The starting design is a 114-residue nanobody that sits against a mostly helical, positively charged patch of 1-acyl-sn-glycerol-3-phosphate acyltransferase from Prochlorococcus, touching it with all three CDR loops. The structures described here are predicted, and every change in binding comes from a computational assessment of them, not from a measurement.

The target, which may be one domain of the enzyme, is: MKHDIFQKLIYQLVSKLFVLPIYKFVFKGQLIGRENIPQKDSFIMVSNHGSLFDPPLLGHALGRNISFMAKAELFKIPFLGFVIKACGAYPVKRGIADKNTIRTACNKLSNNNCIGIFIDGTRQKNGRVNKPKQGAALLAFKNQKLLLPVAIVNSHRLIKFKFCIPFFSKIVIKVGKPVQPPQKSSRDDLNSVTMLLQDNINNLIG

The starting nanobody is: QVQLVESGGGLVQVGGSLRLSCVVSGSILDLYDIGWYRQAPGKRREMVADIFIGFPIDYAGSVKGRFTISRDNAKKTSYLQMNNVKPEDTGVYYCRLEAGKDYWGQGTQVTVSS

In silico complex, binder last:
């Protein structure tokens, strides 16, 4: 127990000393729509995905503890595994469509923890939402939690350029108005909310 | 104060049929994530049938094709239809509701006799 607390302190210190300076120095990021972020109740944050840095950037920028599902193999990569774990990510083997993944997310929401979902399930080359998945809508239905659409602008360009190149543009995070959970779990009802989230996120991107 | 009450258990002949019921009271919860589990004497509790919304209904391999789970949200009742029962189906049957946390019933005894 004391050993676990010491490990958590070390991870927090390394994250703040290493991860935060890199984001502040490299990304002069701007947050638009801070007033739309629920302050008290947990929510499901839903966003586009363009780079490996999206989870830590979103968690830090929104100022809420947001747990992300990440592929288990990403935790094996040095530095990256440490960074995503420090930002609240937890490993999943099959992504959001797996029953156990949904159950884990439901448990976090029932404990009033926020979760983050990349609606395409994978990174997208153009940084837009192209093939949205219904997992976020299903989780919102099951837990009757608000869906918070968030766009990360310019995240996909980090994949096209060298990862640590200091000349790239600032990252802008835009938070849209919360979307109500679907009241039914039919395929059409889940798809309707999923398409609304896609439209909201892509409109935020521009 | 959510309560789950199983009923319909008892003695049944090999090859016979039995229908178990689970009535959920004390809440307006829908039965979207409801399942049936069983515990044979000296064994661990095992899943028999499980409804988890968004996924196909899941059955234990030993009961697939013989048992059918259903639910009636209007009556707040889940059913387990047990057909062609075998001696190994003997045990205490529990219903389970997942609604933020796990809710379990007290169980109903099913005994399959030759």
């Amino acid at each position: 127990m004391k050993h676990d607390i010491f490990q958590k302190l070390i991870y927090q210190l390394v994250s703040k000393l290493f991860v935060l300076p890199i984001y502040k120095f490299v990304f002069k990021g701007q947050l638009i729509g801070r007033e739309n972020i629920p302050q008290k109740d947990s929510f499901i944050m839903v966003s586009n995905h363009g780079s490996l840095f999206d989870p830590p950037l979103l968690g830090h920028a929104l100022g809420r503890n947001i747990s992300f599902m990440a592929k288990a193999e990403l935790f094996k990569i040095p530095f990256l595994g440490f960074v995503i774990k420090a930002c609240g990510a937890y490993p999943v083997k099959r992504g959001i469509a797996d029953k156990n993944t949904i159950r884990t997310a439901c448990n976090k929401l029932s404990n009033n923890n926020c979760i983050g979902i990349f609606i395409d399930g994978t990174r997208q080359k153009n940084g837009r939402v192209n093939k949205p998945k219904q997992g976020a809508a299903l989780l919102a239905f099951k837990n009757q939690k608000l869906l918070l659409p968030v766009a990360i602008v310019n995240s996909h360009r980090l994949i096209k350029f060298k990862f640590c190149i200091p000349f790239f543009s600032k990252i802008v995070i835009k938070v849209g108005k919360p979307v109500q959970p679907p009241q039914k779990s039919s395929r059409d009802d889940l798809n309707s909310v999923t398409m609304l989230l896609q439209d909201n996120i892509n409109n935020l991107i521009g | 104060q959510v309560q789950l009450v199983e009923s319909g258990g008892g003695l049944v002949q090999v090859g016979g049929s039995l229908r178990l019921s689970c009535v959920v009271s004390g809440s307006i919860l829908d039965l979207y994530d409801i399942g049936w589990y069983r515990q044979a004497p000296g064994k661990r509790r095992e899943m028999v049938a499980d409804i988890f919304i968004g996924f196909p209904i899941d059955y234990a391999g030993s009961v697939k094709g013989r048992f059918t789970i259903s639910r009636d949200n209007a009556k707040k009742t889940s059913y387990l239809q047990m057909n062609n029962v075998k001696p190994e189906d003997t045990g205490v049957y529990y219903c389970r509701l997942e609604a933020g946390k796990d809710y379990w019933g007290q169980g109903t005894q099913v005994t399959v006799s030759s």

Residues are numbered sequentially along each chain, not by an antibody scheme. In CDR2, the binder's F52 lies against target K99, I102, R103 and K142, while its F55 covers target A97, D98, K99 and I102. Binder D50 and D58 both form salt bridges with target K99, and binder I53 makes a backbone hydrogen bond to target K142. In CDR1, Y32 rests on target F141 and D33 pairs with target K142. In CDR3, E98 forms a salt bridge with target R103, R96 puts a like charge near that same arginine, and G100 makes a backbone hydrogen bond to target S110.

Each mutant is made from the best design so far, which I'll call the parent. All substitutions are in the binder.

F55G gives a much poorer predicted binder than the parent. The phenylalanine ring covers the spot where the target's loop residues A97 and D98 lead into helical K99 and I102, and glycine has no side chain to put there. The mutant cannot be placed on the target with confidence, so any reason is an inference, but lost packing and a floppier CDR2 are both plausible.

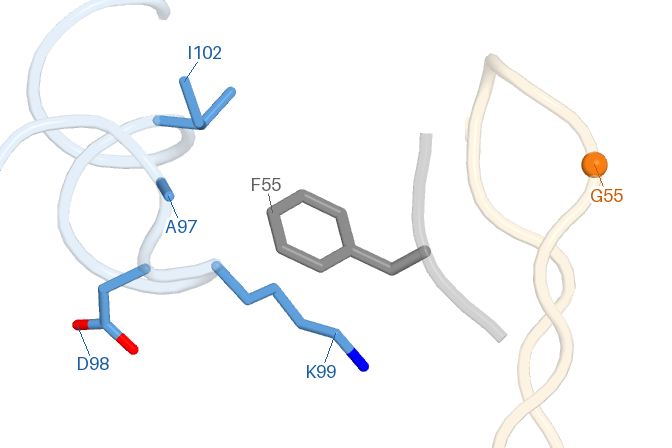
F55G laid onto the parent's pose beside target A97, D98, K99 and I102, with the old side chain in gray, the new residue in orange and target residues in blue. In every panel, a dashed line is a polar contact in that particular model; some don't hold up in repeat predictions, and the text doesn't count them.

F52L is predicted to be very harmful. In the parent, the ring lies among target I102, K99, R103 and K142, the last three of which offer long hydrocarbon stems as well as charged tips. Leucine is still hydrophobic, but it is smaller and branched, and probably cannot fill that space as a flat ring does.

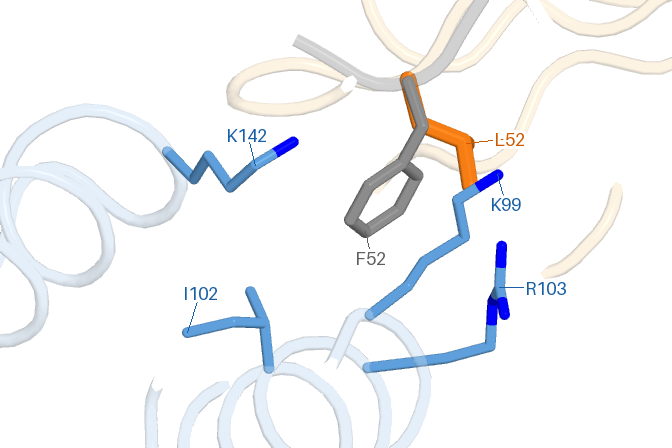
F52L overlaid on the parent's pose, with target K99, I102, R103 and K142.

Combining D33P with I53V makes a far poorer predicted binder. Both parent residues engage target K142, one by charge and the other through a backbone hydrogen bond. Proline removes the charge and restricts the CDR1 backbone, whereas valine only shortens a side chain by one carbon. That makes proline the likelier culprit, though this mutant doesn't separate the two.

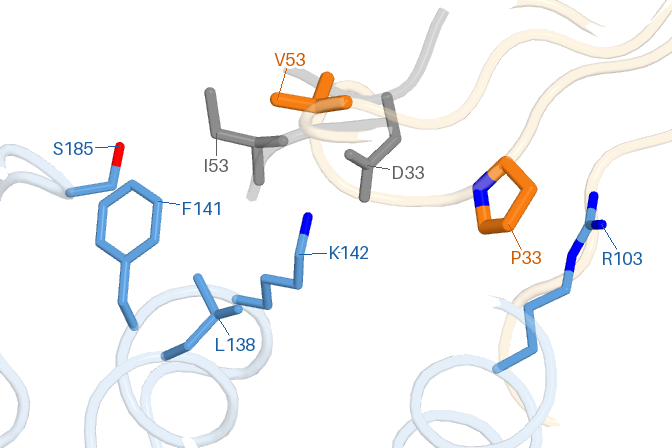
D33P and I53V, shown with target R103, L138, F141, K142 and S185.

F52M together with I53V is also predicted to do a lot of harm, and no reliable binding arrangement emerges. Methionine puts a flexible chain where a rigid ring meets target I102 and its basic neighbours. Valine should in principle still allow the backbone bond to target K142, but its share of the loss can't be read from this pair.

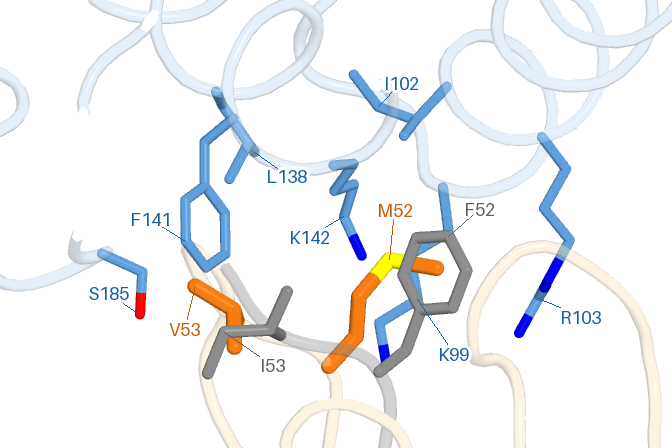
F52M and I53V near target K99, I102, R103, F141 and K142.

With F52Y, the nanobody is a much poorer predicted binder. Tyrosine keeps the ring that contacts target K99, I102, R103 and K142 and adds only a hydroxyl, so being aromatic is not sufficient here. There may be no room for the extra oxygen, or it may be buried without a hydrogen-bond partner.

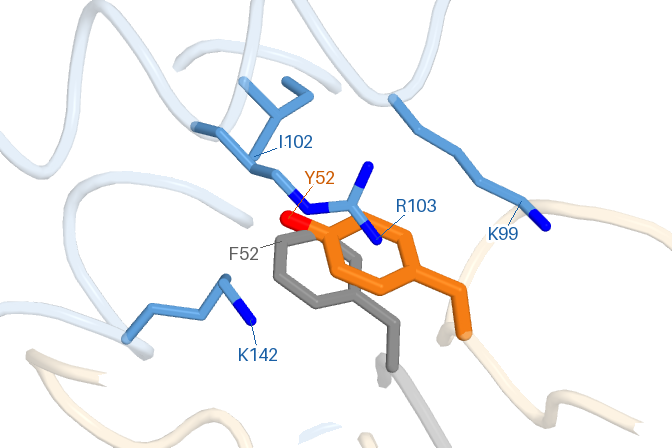
F52Y among target K99, I102, R103 and K142.

The CDR1 pair Y32L and D33N is predicted to be strongly harmful. Leucine gives up the parent's aromatic contact with target F141, and asparagine keeps roughly the shape of aspartate but loses the charge that pairs with target K142. Either loss, or both, could account for the result.

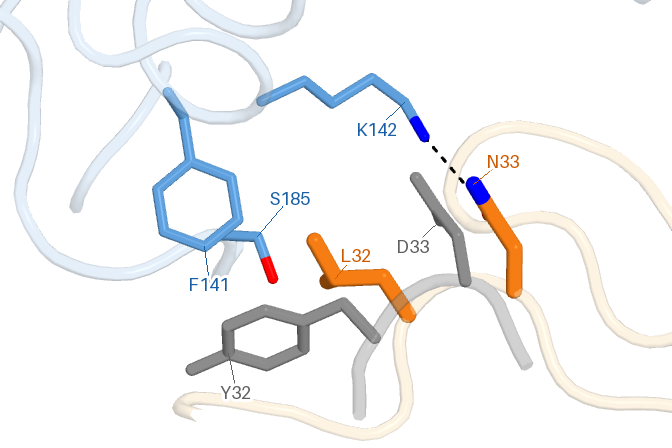
Y32L and D33N with target F141, K142 and S185.

I53Y plus D58E yields a far poorer predicted binder. Tyrosine adds considerable bulk at the residue that hydrogen-bonds to target K142, and glutamate lengthens the acid that pairs with target K99. Neither contact is chemically ruled out, so the trouble may be geometric, but the modelled complex is too uncertain to show where.

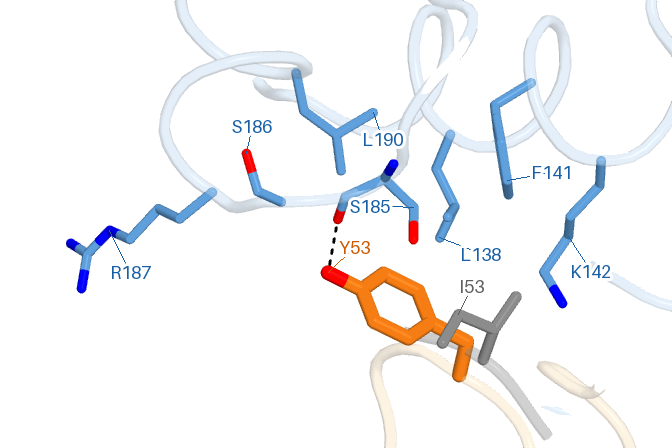
I53Y with nearby target residues, including L138, F141, K142 and S185.

D33E on its own is predicted to be very harmful, although it keeps the negative charge facing target K142. The only difference is one methylene group. A salt bridge depends on distance and direction, and I'd infer that aspartate has the reach this one needs. The earlier mutants carrying proline or asparagine here are consistent with that reading.

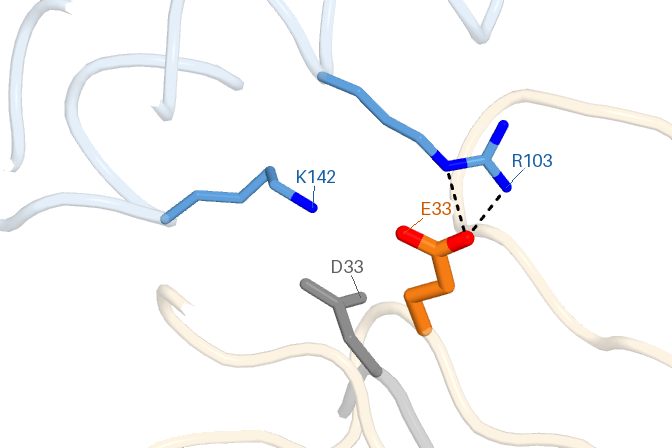
D33E beside target R103 and K142.

G54I makes a much poorer predicted binder. The parent's glycine only grazes target L138, so a hydrophobic side chain might seem to have something to gain. However, glycine fits tight spaces and allows backbone angles that beta-branched isoleucine resists. Crowding or a distorted CDR2 turn could displace binder F52 and F55, although the contacts alone don't establish this.

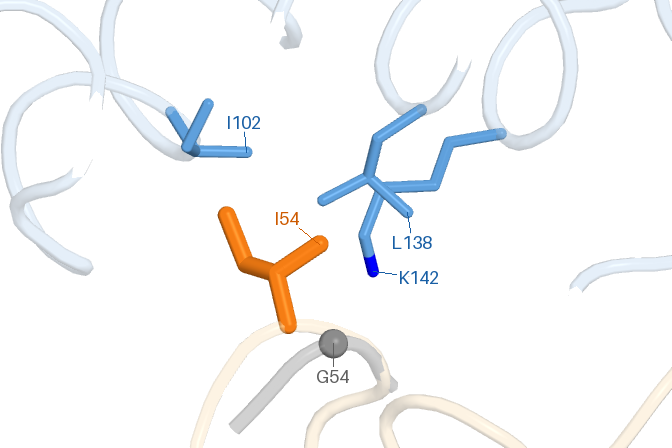
G54I superimposed on the parent's pose, with target I102, L138 and K142.

F55Q is predicted to be highly harmful. Unlike glycine, glutamine has enough length to reach toward target A97, D98, K99 and I102, but it is polar and flexible. Taken together, the two single substitutions at this position suggest that the patch favors a broad nonpolar face.

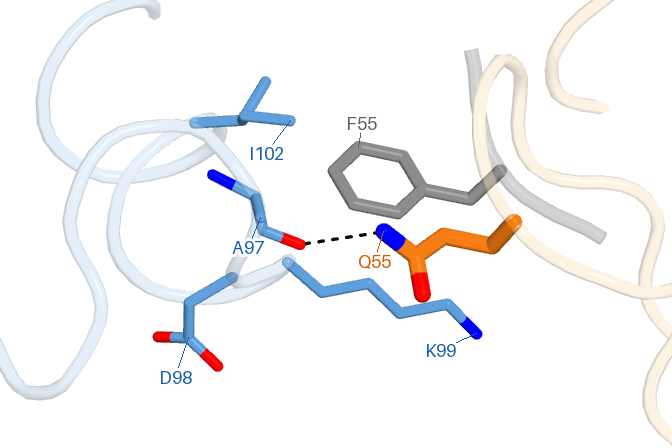
F55Q next to target A97, D98, K99 and I102.

F52M, this time alone, gives a far poorer predicted binder. Losing the ring between target K99, I102, R103 and K142 is therefore damaging without any help from I53V. Since leucine, tyrosine and methionine each fare badly, the site appears to select for phenylalanine's particular shape as well as its hydrophobicity.

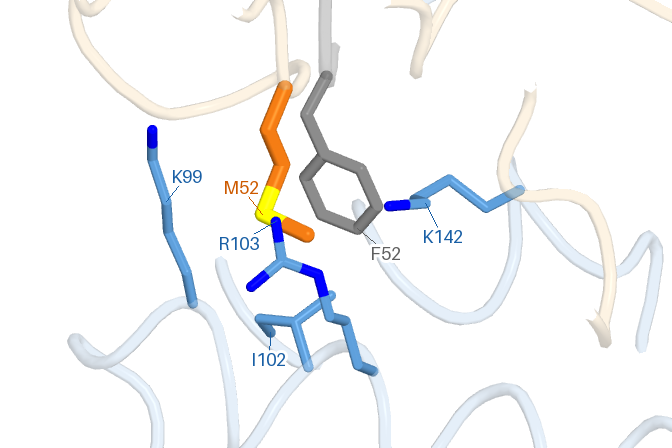
F52M with target K99, I102, R103 and K142 around it.

Pairing F52M with F55Y is predicted to be very harmful as well. Both of the rings that meet target K99 and I102 are altered, and the mutant has no dependable placement. Because F52M already causes a large loss alone, this says little about tyrosine at position 55 except that it fails to rescue the methionine.

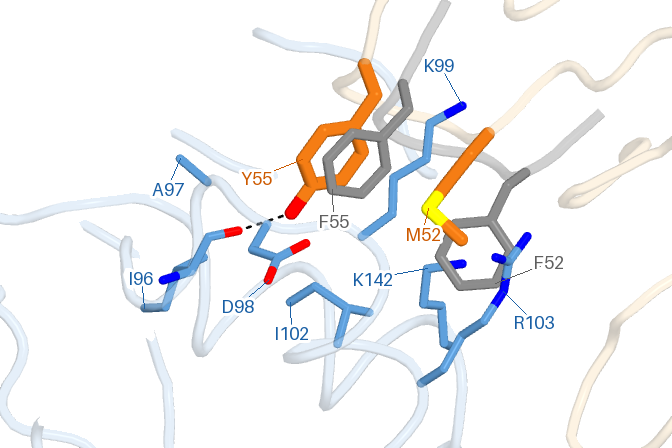
F52M and F55Y with target I96, A97, D98, K99, I102, R103 and K142.

E98F produces a much better predicted binder. The parent's glutamate forms a salt bridge with target R103, whereas the phenylalanine lies against both R103 and C106 of the target. Binder G100 also gains a backbone hydrogen bond to target N107. An exposed salt bridge often contributes little because both charges are well solvated apart, while arginine's stem and flat head make a good surface for a ring. That trade, perhaps helped by the new hydrogen bond, probably explains the gain. This mutant becomes the parent.

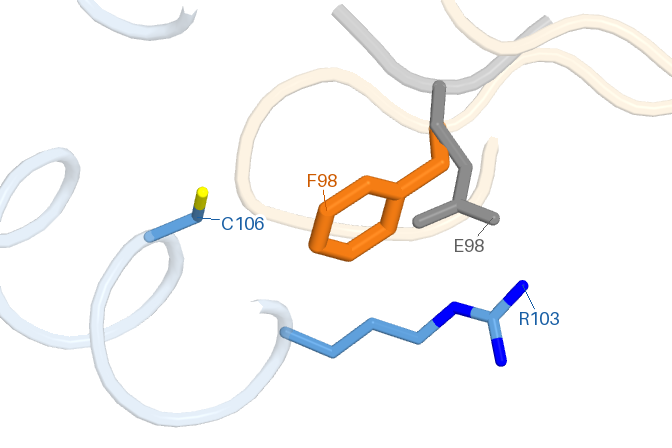
E98F beside target R103 and C106.

On that background, D50N with F55L is predicted to be severely harmful. In the current parent, binder D50 pairs with target R103 instead of K99, and asparagine removes the charge for that bridge. Leucine meanwhile offers less surface to target A97, D98, K99 and I102. The result agrees with the other losses of the F55 ring, but neither substitution is isolated, and both are dropped.

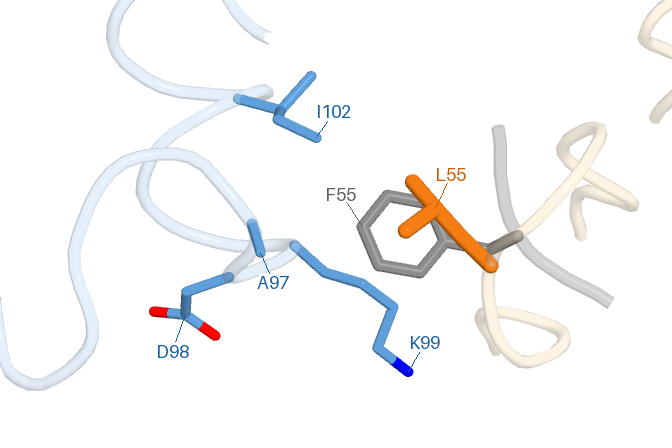
F55L with target A97, D98, K99 and I102.

I53V with R96K gives a better predicted binder. Valine retains what isoleucine does in the parent, contacting target F141 and making the backbone hydrogen bond to target K142. Lysine still leaves a positive charge near target R103, so that repulsion hasn't simply gone away. The new contact is elsewhere, a salt bridge from binder D102 to target R103. The smaller lysine may let CDR3 settle so that this bridge can form, but the credit belongs to the pair, and both substitutions are carried forward. Valine's presence here also supports the suspicion that its earlier partners caused those losses.

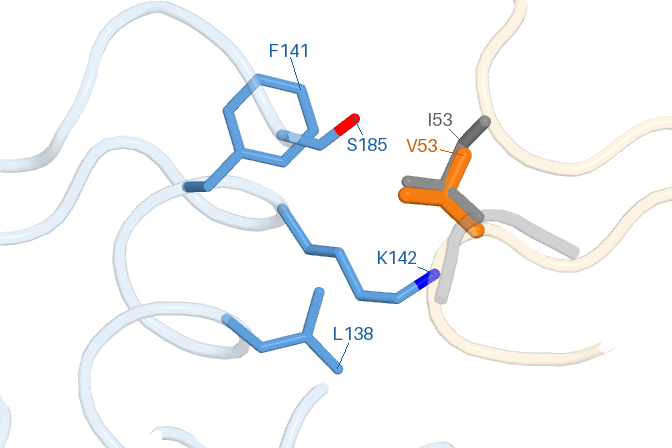
I53V with target L138, F141, K142 and S185.

D58L combined with G100E is a much poorer predicted binder than this new parent. Leucine cannot maintain the salt bridge to target K99. Glutamate adds a charged side chain where the binder's glycine comes close enough for a backbone hydrogen bond to target N107, and may crowd the helix or reshape the loop. Without a trustworthy structure or the single mutants, the blame can't be divided.

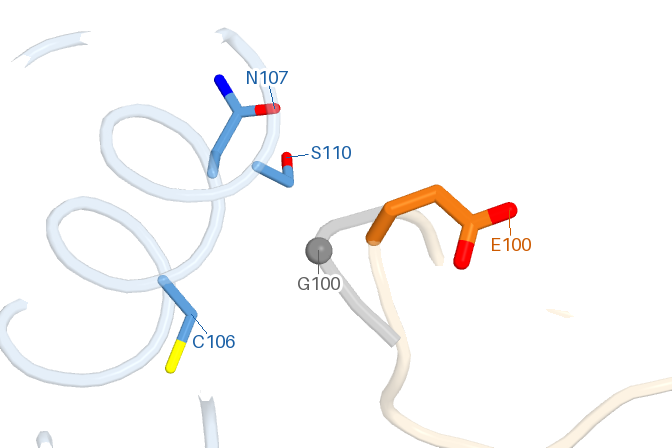
G100E near target C106, N107 and S110.

The best design overall therefore carries I53V, R96K and E98F. It is a much better predicted binder than the starting nanobody, and its interface is modelled with moderate confidence.

Its sequence is: QVQLVESGGGLVQVGGSLRLSCVVSGSILDLYDIGWYRQAPGKRREMVADIFVGFPIDYAGSVKGRFTISRDNAKKTSYLQMNNVKPEDTGVYYCKLFAGKDYWGQGTQVTVSS

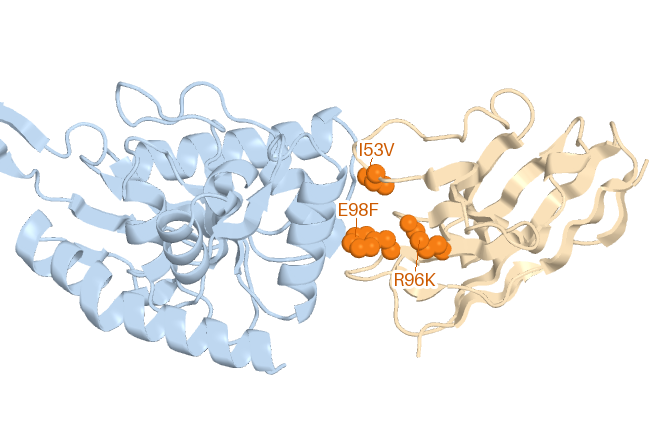
The whole final complex, with the target in pale blue, the binder in pale orange and the side chains that differ from the start as orange spheres.

For this target, the predictions favor aromatic rings laid against the basic patch, with acids in specific places around them. On the binder, that means phenylalanine at 52 among target K99, I102, R103 and K142, at 55 over target A97, D98, K99 and I102, and at 98 against target R103 and C106. These have the clearest support from single substitutions, along with the short aspartate at 33 that pairs with target K142 and the glycine at 54.

The favored design also has binder Y32 and V53 against target F141, binder D58 and D102 paired with target K99 and R103 respectively, lysine at binder position 96, and backbone hydrogen bonds from binder V53 and G100 to target K142 and N107. The evidence for each of these is weaker, since it comes from paired substitutions or from the modelled contacts alone.

The predictions argue against shrinking the CDR2 rings or making them more polar, adding bulk at binder G54, and assuming that conservative changes such as F52Y or D33E are harmless. They also caution against matching every positive charge with the nearest possible acid: target R103 is predicted to be better served by a ring at binder position 98, with the negative charge supplied from elsewhere.